Side-chain swaps in a nanobody directed at MntR

The site on the target, the transcriptional regulator MntR from Desulfovibrionaceae, is a largely helical surface where acidic and basic side chains lie close to aromatic ones. A binder must cover the nonpolar parts while compensating the charges it takes out of water. All structures and changes in binding described here are computed, not measured.

Target sequence: MQKPDVAKQPALTPVLENYLEVIFRIEAKDGAVRASSIADMANVTRSTVTGAVKLLKDMGYVEYSPYSLIYLTDKGKDIGRKIAHRHFVFGAFLEKILMLNPEDADVTACALEHVVPEHIVQRLGEFVLFLKSRPEMWSDWQETFKRENIFKSSHTAATIAETLGGKRRGS

Starting nanobody: QVQLVESGGGLVQSGDSLRLSCTASGRTLSDLLVGWYRQAPGKRRELVADIFPSGFTNYADSVKGRFTISRDNTKDTVYLQMNSLKPEDTAVYYCNAIDLRRDESYWGKGTQVTVSS

Co-folded model of the target and the binder:
Amino acid sequence: MQKPDVAKQPALTPVLENYLEVIFRIEAKDGAVRASSIADMANVTRSTVTGAVKLLKDMGYVEYSPYSLIYLTDKGKDIGRKIAHRHFVFGAFLEKILMLNPEDADVTACALEHVVPEHIVQRLGEFVLFLKSRPEMWSDWQETFKRENIFKSSHTAATIAETLGGKRRGS
Amino acid sequence: QVQLVESGGGLVQSGDSLRLSCTASGRTLSDLLVGWYRQAPGKRRELVADIFPSGFTNYADSVKGRFTISRDNTKDTVYLQMNSLKPEDTAVYYCNAIDLRRDESYWGKGTQVTVSS
């Protein structure tokens, strides 16, 4: 059986998207991107980073010469901004709103940013900004969570349904 | 067929303010990631500020506290309010818009901002 030879440009993989996000974050923080900084942040070897960066260069996302700084192209910046925004939205939701462990929130945000459709990311971001714009609701949520440990003590299906459906929830 | 149009550039003195505007033909800006880039002679084009469809904004460290990006959906316009301008802000300023669902990027032709001492 002969497969048709379809000429397609290689798509960014989630792994390569992660490298673009890392490069974007380092550039924003330090102004200059070295392979060693990427290796440290991504917890991989420098040879692994060099391989990924060369592939990103061939795809038009970075500018790179051996032993020099790494620069994002406009195309690379576009993707980096998109992924960084997704990471920030999920990170803010998981860590700041749900008050989860920062490391768990970051790892989970990294996993989610590649699979969630853009319109859902947009709606979650709108919700995060809405809560931040209402400091009284935000403080009330945080105080209630810390005082009552609400998710640890009321996570059964019956308890959750009662909480969401009840008209007499203490107000 | 999307075309972005910048306006509001010009020559000003250090400490002055300018407001740049970006509009589009062919589609609305409200569902796009819109950003302002600038390029000074001999330098790389750099992102100055952007605003996501979600409402999140980002700024380059060099402009934080002085520049504000905003979106007016009733006028389908994105603004860059530039306060406390410095000679270092002299550049051609470009509007950029990205359709995040299609990964399509659009560029304006740029508007010159010149800040004299």
């Amino acid at each position: 059986m002969q497969k048709p030879d379809v000429a397609k440009q290689p798509a960014l993989t989630p792994v390569l998207e992660n490298y673009l996000e890392v490069i974007f974050r380092i550039e924003a923080k330090d102004g200059a991107v070295r392979a060693s900084s990427i290796a440290d942040m991504a917890n991989v070897t420098r040879s692994t980073v060099t391989g990924a960066v060369k592939l990103l260069k061939d795809m038009g996302y970075v500018e790179y010469s051996p032993y020099s700084l790494i620069y994002l192209t406009d195309k690379g910046k576009d993707i980096g901004r998109k992924i960084a925004h997704r990471h920030f939205v999920f990170g803010a939701f998981l860590e700041k709103i749900l008050m989860l462990n920062p490391e768990d929130a970051d790892v989970t945000a990294c996993a989610l940013e590649h699979v969630v459709p853009e319109h859902i990311v947009q709606r979650l971001g709108e919700f995060v900004l809405f809560l931040k714009s209402r400091p009284e609701m935000w403080s009330d949520w945080q105080e209630t969570f810390k005082r009552e440990n609400i998710f640890k003590s009321s996570h059964t299906a019956a308890t959750i349904a009662e909480t969401l459906g009840g008209k007499r929830r203490g107000s | 067929q999307v075309q972005l149009v910048e306006s509001g550039g010009g020559l000003v003195q250090s400490g002055d303010s300018l407001r740049l505007s970006c509009t589009a033909s062919g589609r609305t800006l409200s569902d796009l990631l819109v950003g302002w880039y600038r390029q000074a002679p001999g330098k790389r084009r750099e992102l100055v500020a952007d605003i996501f469809p979600s409402g999140f904004t980002n700024y380059a460290d060099s402009v934080k506290g002085r520049f504000t990006i905003s979106r007016d959906n009733t006028k389908d316009t994105v603004y860059l309010q530039m306060n406390s301008l410095k000679p270092e802000d002299t550049a051609v300023y470009y509007c950029n818009a990205i359709d995040l669902r299609r990964d399509e990027s659009y560029w304006g032709k740029g508007t010159q901002v010149t800040v004299s001492s």

Numbering is sequential along each chain, not by an antibody scheme. Target residues are labelled as such, and all others belong to the binder, which initially engages the site through its three CDR loops and part of its framework.

1. With Gly35 to Pro and Asp103 to Ala in place, predicted binding is far weaker than for the starting design. Gly35, in CDR1, only grazes target Arg81, while Asp103, in CDR3, forms a salt bridge with target Lys82. The mutant cannot be placed reliably on the target. Alanine removes the pairing charge and proline restricts the backbone, so either could be responsible.

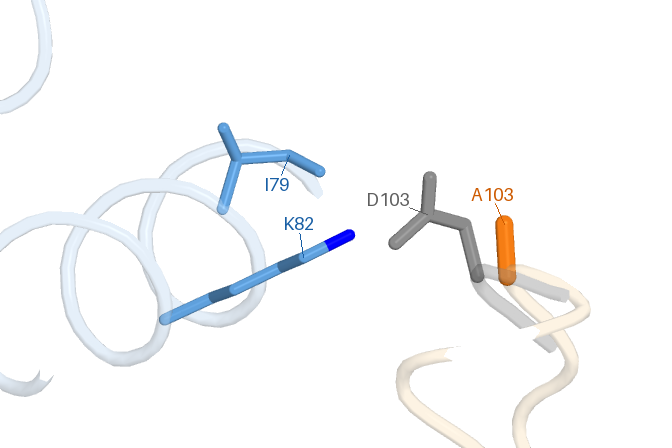
Asp103 to Ala near target Ile79 and Lys82, overlaid on the earlier pose, with the old side chain gray, the new one orange and target residues blue. These views use one predicted model apiece and draw its polar contacts as dashes; only those that persist from model to model count as bonds in the text.

2. The mutant carrying Thr28 to Ser and Arg101 to Tyr shows greatly reduced binding in the model. Thr28, in CDR1, has no persistent target contact, and Arg101, in CDR3, rests against target Glu118. Tyrosine gives up a positive charge near that acid, but with no dependable pose for the mutant, the cause remains open.

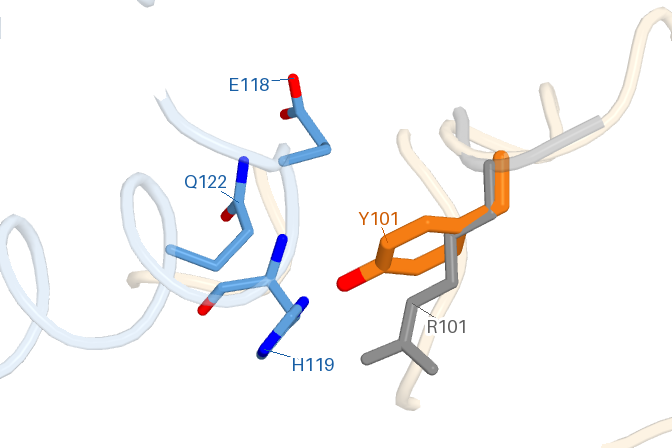
Arg101 to Tyr with target Glu118, His119 and Gln122.

3. Given Leu33 to Val, Ser54 to Thr and Leu100 to Ile, the model expects sharply diminished binding. Originally, Leu33 lies against target Arg81, Ser54 in CDR2 hydrogen-bonds to target His85, and Leu100 in CDR3 contacts target Lys82 and Glu118. No clear binding mode emerges afterward. All three replacements branch next to the backbone, which may disturb the loops.

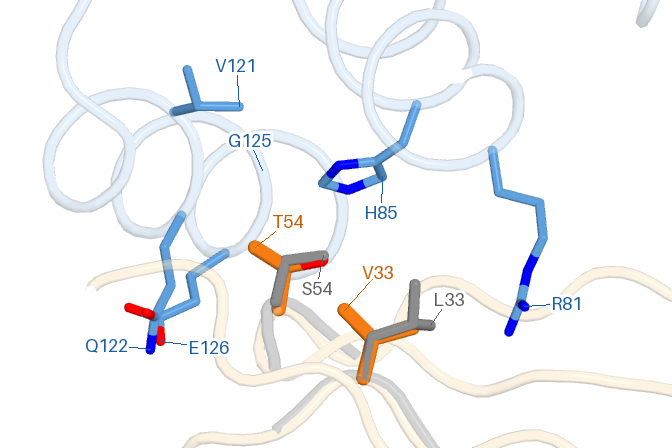
Ser54 to Thr and Leu33 to Val, overlaid on the earlier pose, near target Arg81, His85 and Gln122.

4. With Asn58 to Met, Leu100 to Gln and Arg101 to Tyr, predicted binding is stronger than for the starting design. In CDR2, Asn58 has no lasting contact, whereas methionine reaches target Phe24, Ala84 and Phe88, a nonpolar patch suited to its flexible chain. Gln100 trades a backbone hydrogen bond to target Lys82 for a hydrogen bond to target Glu118, and Tyr101 only brushes the surface.

Covering the patch plausibly helps, although no swap is isolated. Tyr101 also occurs in mutant 2, so its fate seems to depend on the accompanying changes. All three swaps are carried forward.

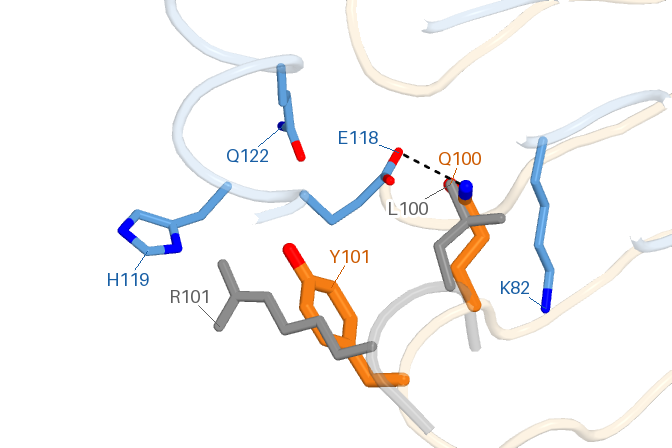
Leu100 to Gln and Arg101 to Tyr with target Lys82, Glu118, His119 and Gln122.

5. The mutant with Asp50 to Glu, Ser54 to Met and Tyr59 to Asp, all in CDR2, shows much poorer predicted binding than the best design so far. Asp50 ion-pairs with target Arg81, and Tyr59 skims target Ala28. The mutant's pose is uncertain. The longer acid may misplace its charge, and methionine is a poor substitute for serine's hydrogen bond to target His85.

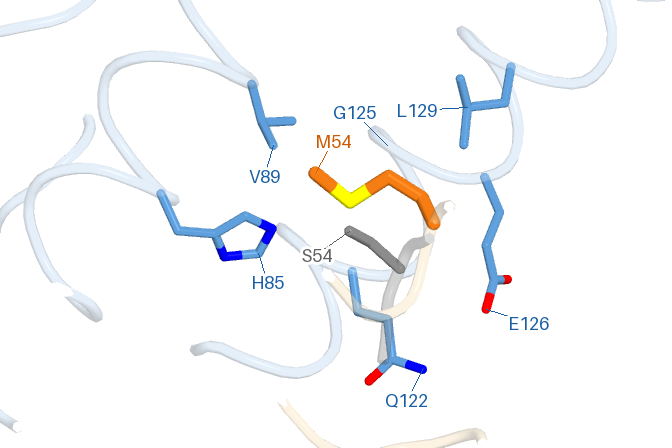
Ser54 to Met near target His85, Gln122, Gly125 and Leu129.

6. Given Ile98 to Val and Ser105 to Glu in CDR3, the model expects greatly diminished binding. Both original residues meet target Asp78, isoleucine by packing and serine by a hydrogen bond. No trustworthy pose results, but valine offers less surface, and glutamate could be repelled by the target acid.

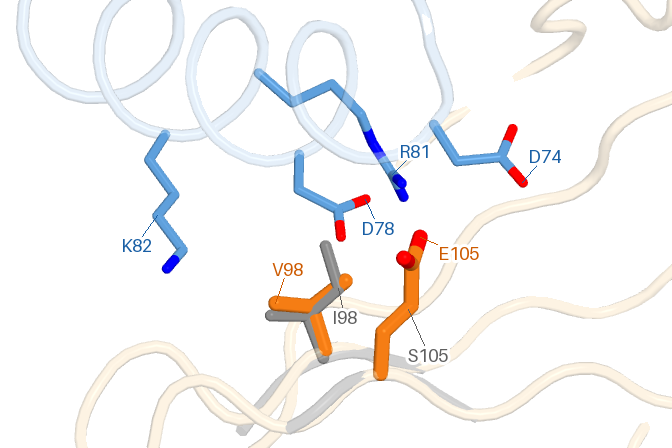
Ile98 to Val and Ser105 to Glu, overlaid on the earlier pose, near target Asp74, Asp78, Arg81 and Lys82.

7. With Leu33 to Thr and Pro53 to Thr, computed binding is stronger than for the best design so far. The smaller Thr33 largely withdraws from target Arg81, while Ile98 now lies against that arginine. Thr53, in CDR2, keeps proline's contact with target Gln122, and Ser54 adds packing against target His85. These modest shifts do not clearly explain the gain. Both swaps are kept.

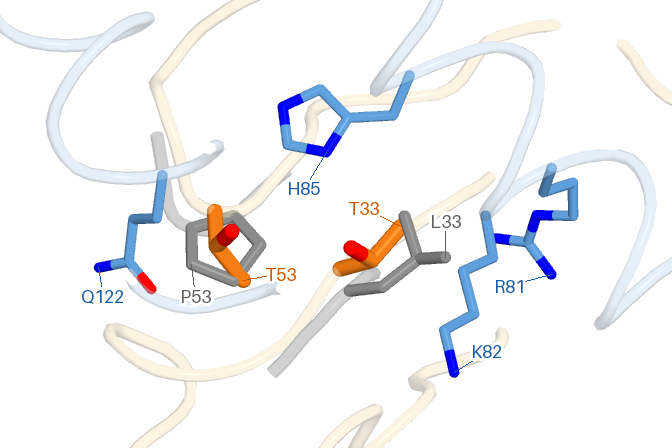
Pro53 to Thr and Leu33 to Thr with target Arg81, Lys82, His85 and Gln122.

8. The Ser54 to Gln and Ile98 to Trp mutant shows strongly reduced predicted binding. Gln54 retains the hydrogen bond to target His85 but leaves target Gln122. Trp98 adds target Lys82 to isoleucine's contacts, while Tyr37 and Phe52 stop packing against target Arg81. The bulky indole may disrupt the arrangement around that arginine.

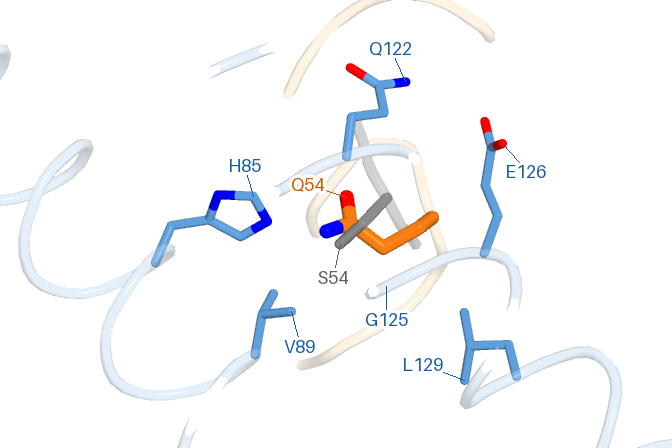
Ser54 to Gln near target His85, Gln122, Gly125 and Leu129.

9. Given Asp50 to Trp and Tyr101 to Thr, the model expects severely diminished binding. Trp50 lies against target Arg81 but cannot replace the salt bridge, and Thr101 loses tyrosine's contact with target His119. Framework Leu47 also parts from target Phe24. Covering the arginine without its counter-charge is a likely cost.

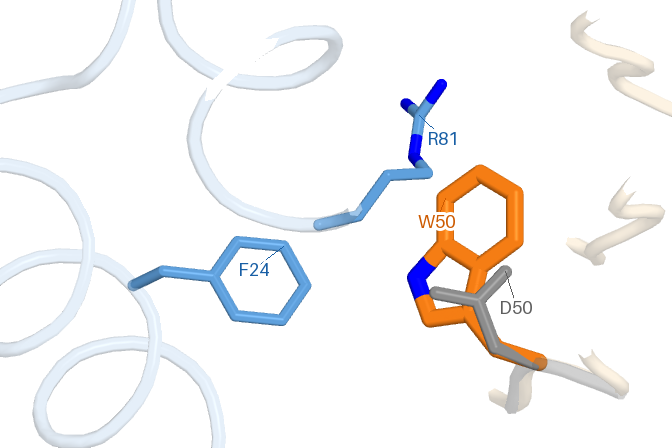
Asp50 to Trp with target Phe24 and Arg81.

10. With Ser54 to Glu and Gln100 to Phe, predicted binding is stronger than for the best design so far. Glu54 preserves the hydrogen bond to target His85, though contact with target Gln122 goes. Whereas Gln100 rests on target Glu118, Phe100 settles against target Arg81, Lys82 and His85 and restores the backbone hydrogen bond to the lysine.

An aromatic ring suits the long aliphatic stems and positive ends of these basic residues, and an acid can accept a hydrogen bond from histidine. Either swap may contribute, and both are carried forward.

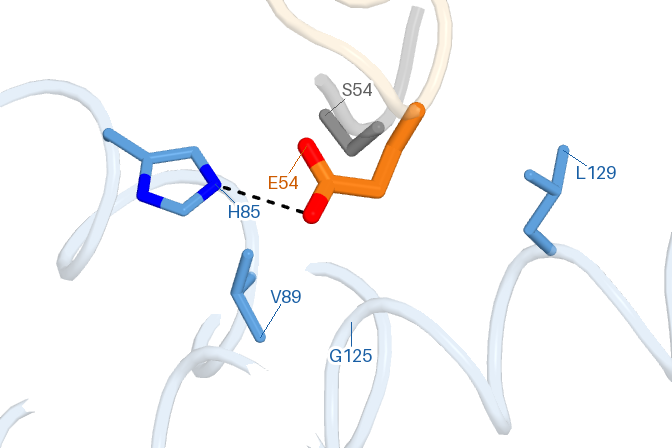
Ser54 to Glu near target His85, Val89, Gly125 and Leu129, with the old binder overlaid on the new pose.

11. The mutant combining Gly35 to Leu, Phe100 to Tyr and Tyr101 to Leu shows much weaker modelled binding. Leu35 presses against target Arg81, and Leu101 touches target Glu118 as well as His119. Tyr100 loses phenylalanine's contacts with target Arg81 and His85 and its backbone hydrogen bond, while Phe52 leaves target Ala84 and Phe88. Either the added hydroxyl or crowding from Leu35 could displace the ring at 100.

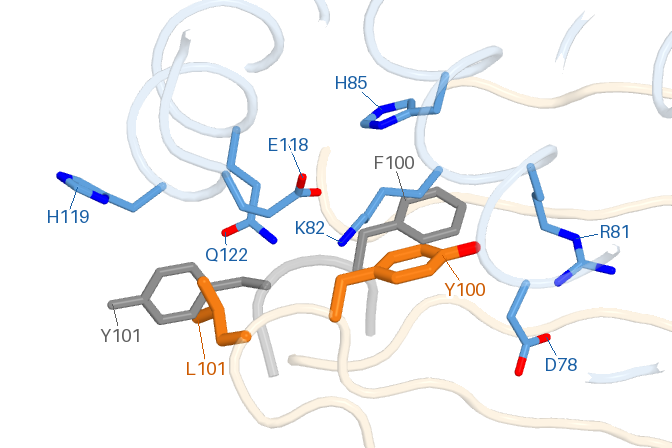
Phe100 to Tyr and Tyr101 to Leu near target Arg81, Lys82, His85, Glu118 and His119.

12. Given Gly35 to Gln, Thr57 to Met and Met58 to Gln, the model expects far poorer binding and finds no convincing pose. Thr57, in CDR2, is marginal to the interface, but Met58 covers target Phe24, Arg81, Ala84 and Phe88, where a polar amide seems ill suited. Gln35 may also intrude beside target Arg81.

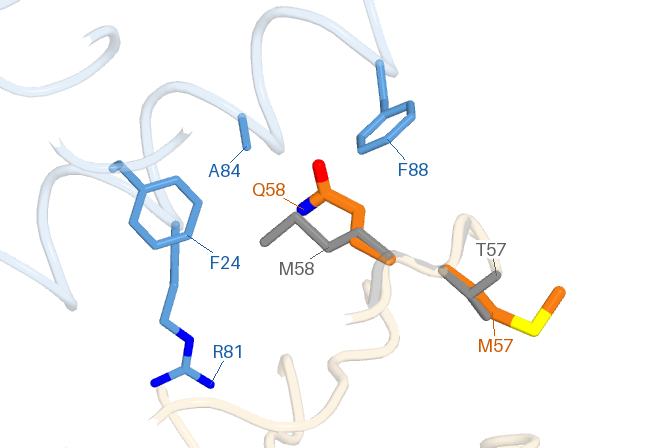
Met58 to Gln and Thr57 to Met, overlaid on the earlier pose, with target Phe24, Arg81, Ala84 and Phe88.

13. With Thr53 to Pro, Thr57 to Ala and Asn96 to Gln, predicted binding is weaker than for the best design so far. The restored Pro53 makes only glancing contacts, and Ala57 loses a faint one with target Phe88. In CDR3, Gln96 keeps asparagine's hydrogen bond to target Arg81. The decline may be indirect, since Met58 leaves that arginine and Phe100 loses its backbone bond to target Lys82.

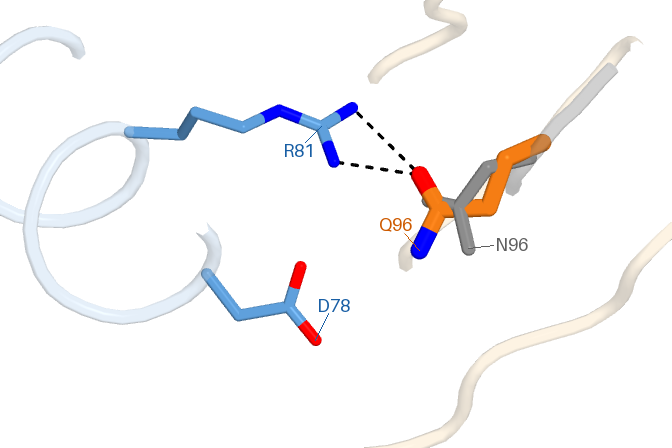
Asn96 to Gln with target Asp78 and Arg81.

14. The mutant bearing Asp50 to Tyr, Phe100 to Ala and Tyr101 to Asn shows greatly reduced computed binding. Tyr50 touches target Arg81 without a salt bridge, Ala100 contacts only target Glu118, and Asn101 lets go of target His119. Losing an ion pair and two aromatic contacts together probably accounts for the drop.

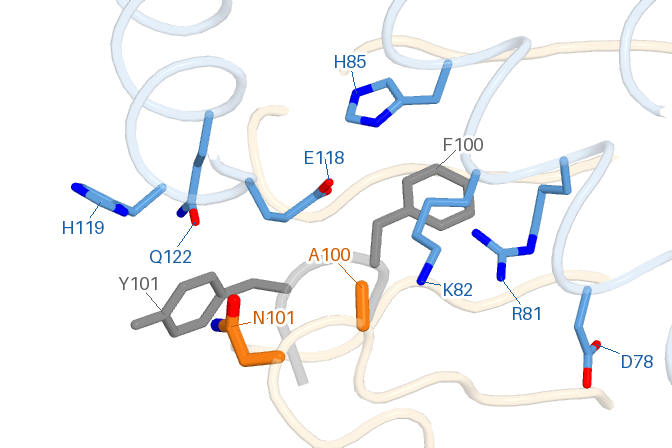
Phe100 to Ala and Tyr101 to Asn near target Arg81, Lys82, His85, Glu118 and His119.

15. Given Asn96 to Tyr and Ser105 to Ala, the model expects markedly diminished binding. Tyr96 maintains the hydrogen bond to target Arg81 and adds packing, while position 105 stays at the fringe of target Asp78. However, Leu47 loses target Arg81, and Phe52 loses target Ala84 and Phe88. The large ring may push the neighboring contacts out of register.

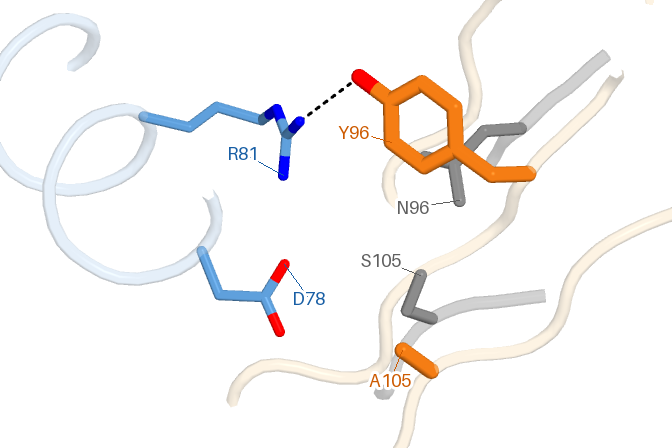
Asn96 to Tyr and Ser105 to Ala with target Asp78 and Arg81.

The best design overall is mutant 10, which has a confidently modelled interface and is predicted to bind far better than the start. Its changed residues are Thr33, Thr53, Glu54, Met58, Phe100 and Tyr101.

Final sequence: QVQLVESGGGLVQSGDSLRLSCTASGRTLSDLTVGWYRQAPGKRRELVADIFTEGFTMYADSVKGRFTISRDNTKDTVYLQMNSLKPEDTAVYYCNAIDFYRDESYWGKGTQVTVSS

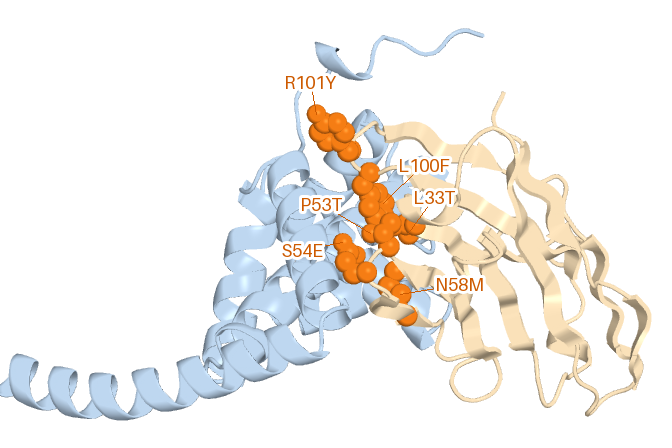
The final complex, target pale blue and binder pale orange, with side chains that differ from the start as orange spheres.

The predictions favor a binder organized around target Arg81, with a short acid at 50, hydrogen bonds from Tyr37 and Asn96, and packing from Leu47 and Phe100. They favor nonpolar side chains at 52, 56 and 58 over the patch containing target Phe24, Ala84 and Phe88, a hydrogen-bond partner at 54 for target His85, and tyrosine at 101 beside target His119. Around this core, Asp103 pairs with target Lys82, and framework Arg44 and Arg45 pair with target Glu63 and Asp74, although those arginines are never varied.

Since swaps always come in groups, the cautions are inferences. The predictions disfavor replacing Asp50 or Gly35, adding bulk at 96 or 98, putting an amide at 58, exchanging Phe100 for tyrosine or alanine, and placing an acid next to target Asp78.